The target is coenzyme PQQ synthesis protein D (PqqD) from Thermoactinomycetaceae.

Target sequence: MKLALPDHVQISEVDGKYVLLDCRGNFFYTVSQSGAEFIEQVRQHGDMRRAIEKISMDHLVLFERVQDEMTSFADHLIQKGLLIKT

Starting nanobody, numbered sequentially along the chain: QVQLQESGGGLVQPGGSLRLSCSASGSISSFRYAGWYRQALGKQRELVANIGRDGSAVYIDSVKGRFTISRDNAKNMVYLQMNSLKPEDTAVYFCNAAAGLFRTANDEGDYWGQGTQVTVSS

Co-folded model of the target and the binder:
Amino acid sequence: MKLALPDHVQISEVDGKYVLLDCRGNFFYTVSQSGAEFIEQVRQHGDMRRAIEKISMDHLVLFERVQDEMTSFADHLIQKGLLIKT
Amino acid sequence: QVQLQESGGGLVQPGGSLRLSCSASGSISSFRYAGWYRQALGKQRELVANIGRDGSAVYIDSVKGRFTISRDNAKNMVYLQMNSLKPEDTAVYFCNAAAGLFRTANDEGDYWGQGTQVTVSS
């Protein structure tokens, strides 16, 4: 599965917190550090499996557990218009 | 809110053992992950071991076979049994509890203890 960030969505770090900015309406959403890592993987290559593998290794969590949580997180962002399935 | 407090650190000779305990002031049964990090002097904090709610544990290669993480959700405790200790294991060890990996709300993040010093020296 491939994912992409819409052109109107940016991610940045503000005062040690990670925020996803929706530039269409000047809304921002706080994300966890792992959420920011996932978004960065999407920005770099958009490959969901590669993102799961990296986060699984970095956080010492079984691939299947990361897959479950990441799929749910990605679906949530897609529903909000913050992520595109390609 | 949950507060975490580590104990069980100390000075030990190479090859020795220590058992670290992490006590939570509230329920950790809803927290999907609990883990132990360590930070050696002049280095970045590194994740050493992580354990899921179901007891599934994963370790970095350098501690596999020597360290064992466990959690007792009923007692709100997380443990790290450290055997065959080496000088390179010297660090401050921190307990961590996390509700999950991914969040989009501006609510609780991870919870951390203040750390306990482990020194392995001959």

All structures and effects described here are computed rather than measured, and may not reflect real binding.

After L101T, the predicted affinity is far lower than that of the starting design, the initial template. Leu101 in CDR3 packs against target His59, Val61, Val66 and Glu69, and its backbone hydrogen-bonds to target Ser32 and Glu69. The candidate has no reliable pose; threonine is probably too short and polar for this largely hydrophobic site.

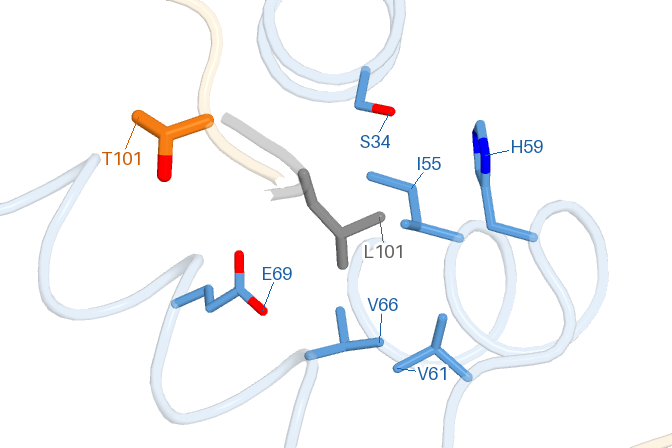
L101T laid onto the template's pose near target His59, Val61, Val66 and Glu69, with the old side chain gray, the new one orange and target residues blue. Throughout, dashed lines are the polar contacts of just the one model drawn; the description keeps to bonds found in a majority of the models.

L101M leaves the nanobody a much weaker predicted binder. Methionine is hydrophobic, yet the model cannot place this candidate with confidence. The site may need leucine's branched shape as well as its nonpolar character.

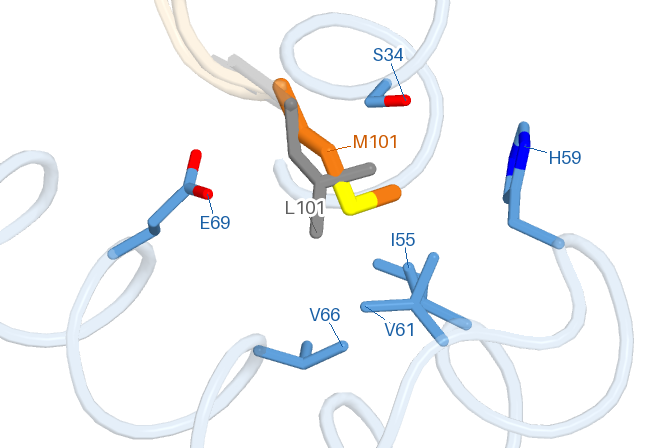
L101M with target His59, Val61, Val66 and Glu69.

L101R/F102W is predicted to bind far less well than the template. Binder Phe102 packs against target Ser34, Gly35, Phe38, Ile55, Glu69, Met70 and Phe73, all in helices. No dependable pose emerges. A buried charge at 101 or excess bulk at 102 could be responsible.

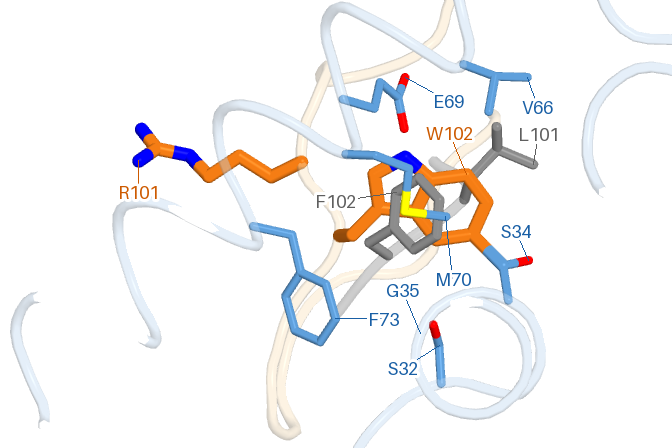
L101R/F102W with target Ser34, Gly35, Val66, Glu69, Met70 and Phe73.

Y33N/G100S strongly disfavors binding in the model. Tyr33 in CDR1 packs against target Val61 and Glu69 and hydrogen-bonds to the latter, which binder Gly100 only grazes. The candidate's pose is uncertain. Losing the ring is a plausible cause, although serine could also disturb CDR3.

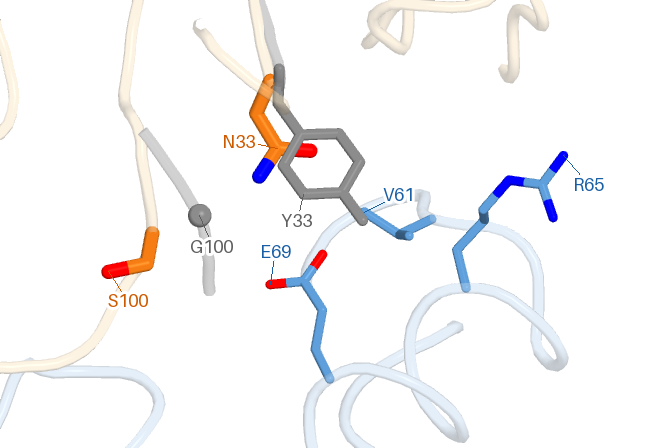
Y33N/G100S laid onto the template's pose near target Val61, Arg65 and Glu69.

Applied to the template, L101H is predicted to impair binding severely. Again there is no trustworthy pose. A flat, polar imidazole presumably substitutes poorly for leucine against target Val61 and Val66.

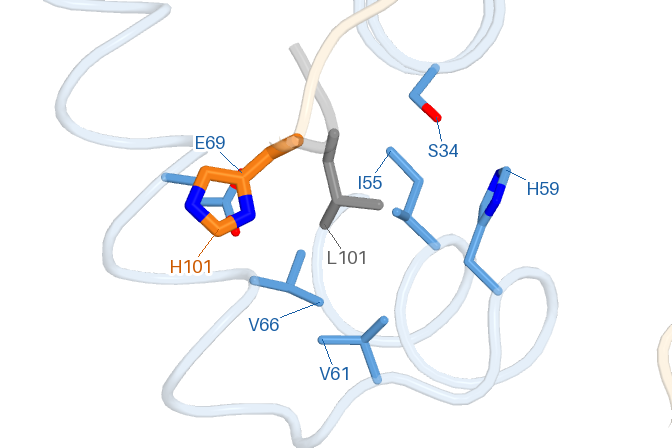
L101H laid onto the template's pose near target His59, Val61, Val66 and Glu69.

After R32K/R103T, the computed affinity is lower. In the template, Arg32 in CDR1 forms a salt bridge with target Glu69, and Arg103 in CDR3 pairs backbone to backbone with target Ser32. Lysine keeps the charge but lacks arginine's forked hydrogen-bonding group. With two edits and no reliable pose, the cause remains open.

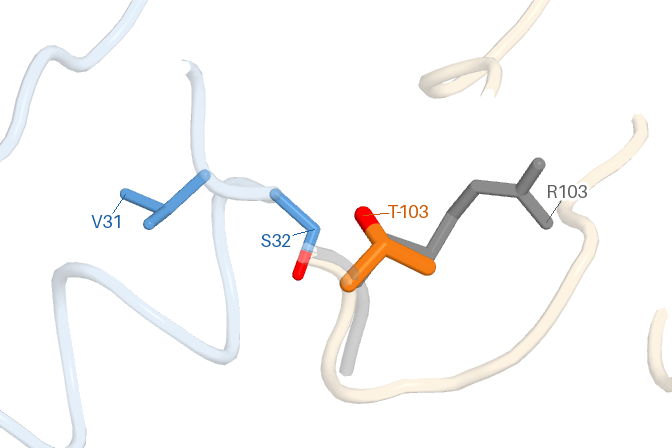
R103T with target Val31 and Ser32.

G52A makes the nanobody a stronger predicted binder. Gly52 in CDR2 has no consistent target contact, whereas alanine packs against target Arg65, and binder Ser56 gains a hydrogen bond to the same residue. The methyl group probably fills a small gap and may steady the loop. This candidate becomes the template.

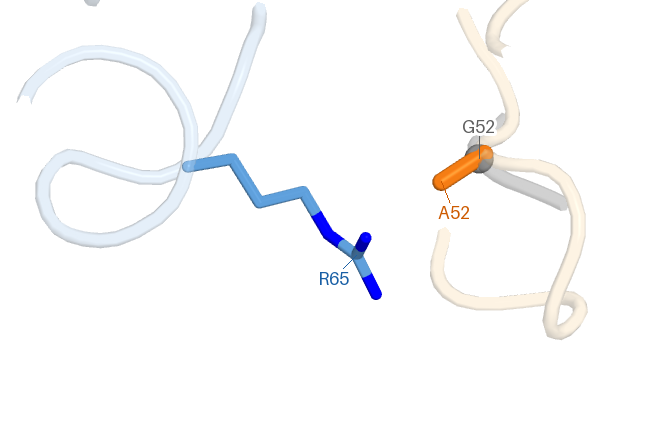
G52A with target Arg65.

Modelling places S56R/Y59W below the template. Binder Arg56 packs against target Leu62 and Arg65, but replaces serine's hydrogen bond with a positive charge close to Arg65, making repulsion a likely cause. Binder position 59 only brushes target Leu60 with either ring. The hydrogen bond from binder Asn50 also shifts from the backbone of target Leu60 to that of His59.

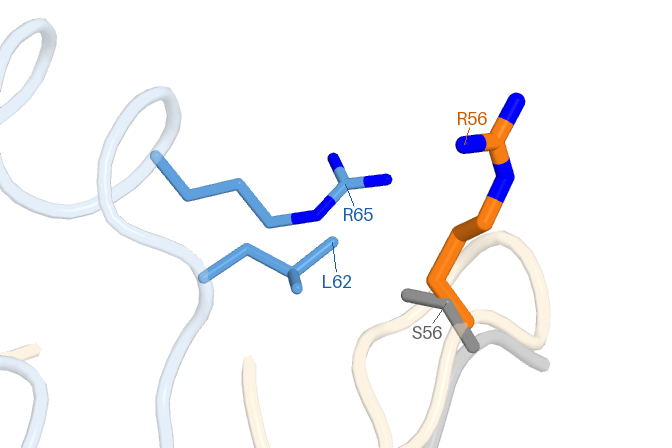
S56R with target Leu62 and Arg65.

R103K has an essentially neutral influence on predicted binding. In this template, binder Arg103 makes only glancing contact with target Thr30, Val31, Ser32 and Phe73. Lysine packs against Ser32, and the backbone of binder Leu101 gains a hydrogen bond to target Ser34. The two long, cationic side chains appear interchangeable, and the template is retained.

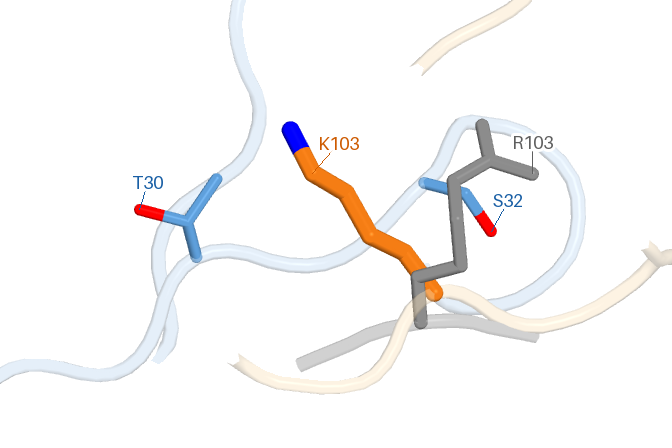
R103K with target Thr30 and Ser32.

Applied to the template, R103T/A105G is expected to favor binding. Both binder positions go from marginal contact to backbone pairing, Thr103 with target Ser32 and Gly105 with target Thr30, although binder Thr104 loses its packing against target His76. Threonine's preference for an extended backbone and glycine's flexibility may together align CDR3 with the target strand. Neither edit is isolated, and both enter the template.

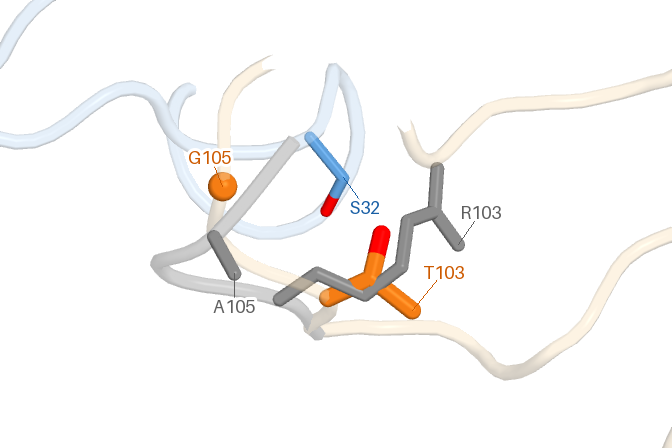
R103T/A105G with target Ser32.

After A52P/L101N, the predicted affinity is far lower. The edits replace the binder's alanine against target Arg65 and its leucine against target Val61 and Val66, leaving no credible pose. Polar asparagine could suffice to explain this, given the other replacements of Leu101, so proline's effect is unknown.

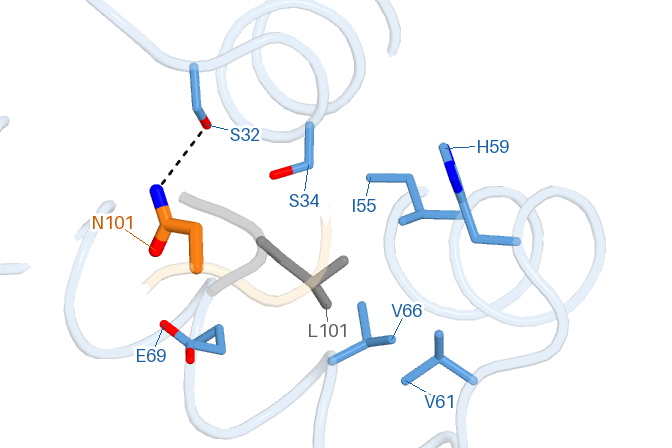
L101N with target His59, Val61, Val66 and Glu69.

T103S leaves the nanobody a far weaker binder in the model. The backbone pairing with target Ser32 disappears, and serine only skims target Thr30, Val31, Ser32 and Phe73. Since the edit removes just a methyl group, threonine's branching probably helps hold this version of the loop in its pairing conformation.

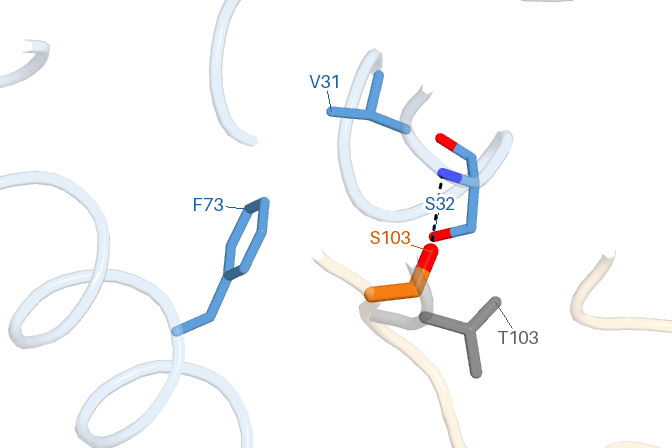
T103S with target Val31, Ser32 and Phe73.

Predicted binding for S56E/G109P lies above that of the template. Binder Ser56 by now contacts target Leu62 and Arg65 only lightly; glutamate packs against both and forms a salt bridge with Arg65. Binder Phe102 adds packing against target Val66, and Thr103 another hydrogen bond to target Ser32. Position 109 has no consistent contact before or after. Charge complementarity would fit the earlier S56R result, but proline may also contribute by stiffening CDR3. Both edits are carried forward.

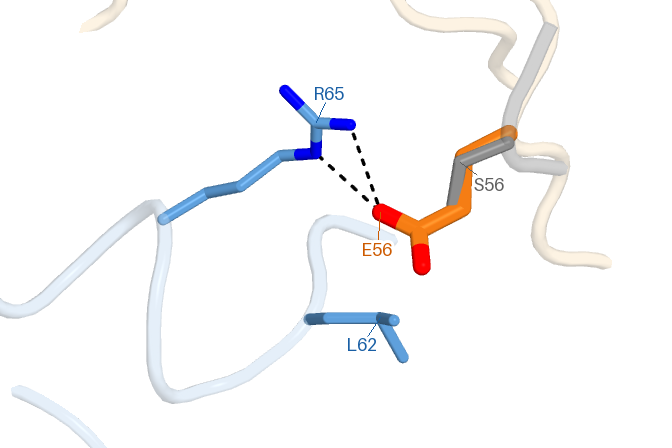
S56E with target Leu62 and Arg65.

F102Q/T103S strongly disfavors computed binding. Binder Gln102 hydrogen-bonds to target Ser32 and packs against Val31, Ser32 and Phe73, but loses the ring's other contacts, including target Phe38, Ile55 and Met70. Binder positions 103 and 105 both lose their backbone pairing, and a few gains at 101 and 104 evidently do not compensate. Giving up hydrophobic packing is probably costly, but T103S alone already causes a large predicted loss.

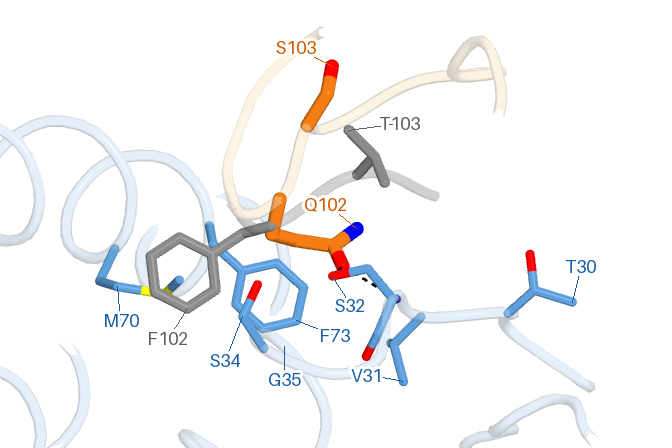
F102Q/T103S with target Thr30, Ser32, Met70 and Phe73.

Applied to the template, R32Q is predicted to weaken binding. Neutral glutamine gives up the salt bridge with target Glu69 and scarcely reaches it or target Arg65. Binder Phe102 also loses contact with target Val66. The missing ion pair is the simplest explanation.

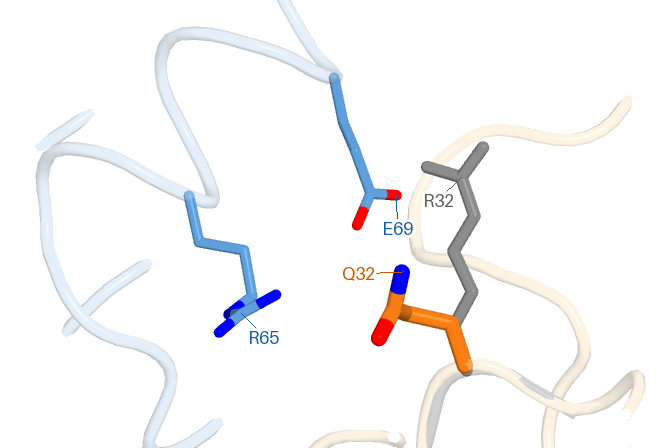
R32Q with target Arg65 and Glu69.

After T104K, the modelled affinity is far lower. Binder Thr104 lightly touches target Thr30 and Phe73, and lysine is equally peripheral, near target Tyr29 and His76. Binder Phe102 loses its packing against target Val66, while Leu101 gains a backbone hydrogen bond to target Ser34. These small shifts do not explain so large a loss.

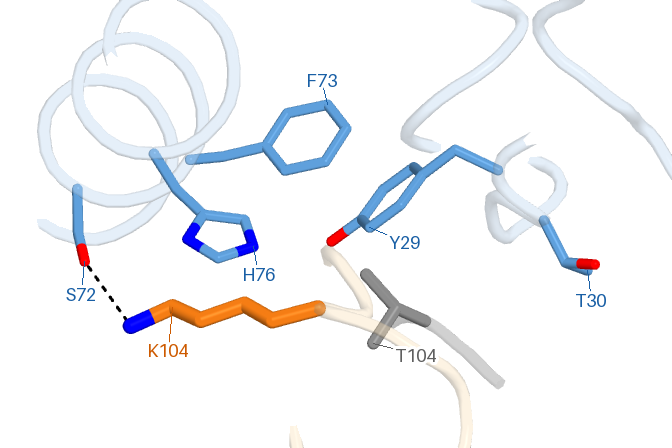
T104K with target Tyr29, Thr30, Phe73 and His76.

Y33F leaves the nanobody a much weaker predicted binder. The ring still packs against target Val61 and Glu69 and now also meets Arg65, but the hydrogen bond to Glu69 is gone. Tyrosine's hydroxyl therefore seems important, perhaps because it satisfies a carboxylate partly covered by the binder.

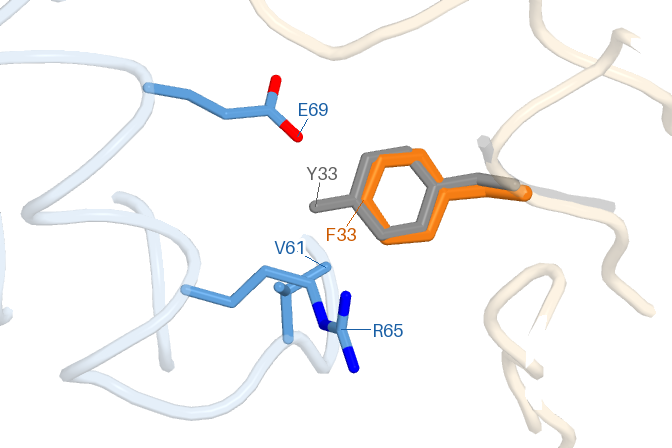
Y33F with target Val61, Arg65 and Glu69.

The best design overall carries G52A/S56E/R103T/A105G/G109P. It has a confidently modelled interface and is predicted to bind far better than the starting nanobody.

Final sequence: QVQLQESGGGLVQPGGSLRLSCSASGSISSFRYAGWYRQALGKQRELVANIARDGEAVYIDSVKGRFTISRDNAKNMVYLQMNSLKPEDTAVYFCNAAAGLFTTGNDEPDYWGQGTQVTVSS

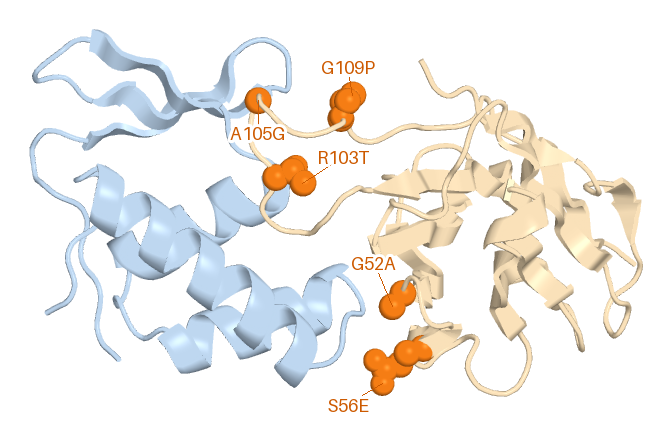
The final complex, with the target pale blue, the binder pale orange and side chains that differ from the start as orange spheres.

The predictions favor a hydrophobic CDR3 core, with leucine at binder position 101 against target Val61 and Val66, and phenylalanine at 102 among target Phe38, Ile55, Met70 and Phe73. Beside it, they favor Thr103 and Gly105, whose backbones pair with target Ser32 and Thr30. Target Glu69 is best served by a salt bridge from binder Arg32 and a hydrogen bond from Tyr33. Target Arg65 suits a small nonpolar residue at binder position 52 and acidic partners, here Asp54 and Glu56. Binder Leu47, Asn50, Val58 and Ile60 cover the target loop around Leu60, though no edit tests them.

The predictions argue against replacing Leu101, even with methionine, and against removing the hydroxyl at 33 or the charge at 32. They also disfavor serine at 103, lysine at 104 and, less certainly, a positive charge at 56 or tryptophan or glutamine at 102.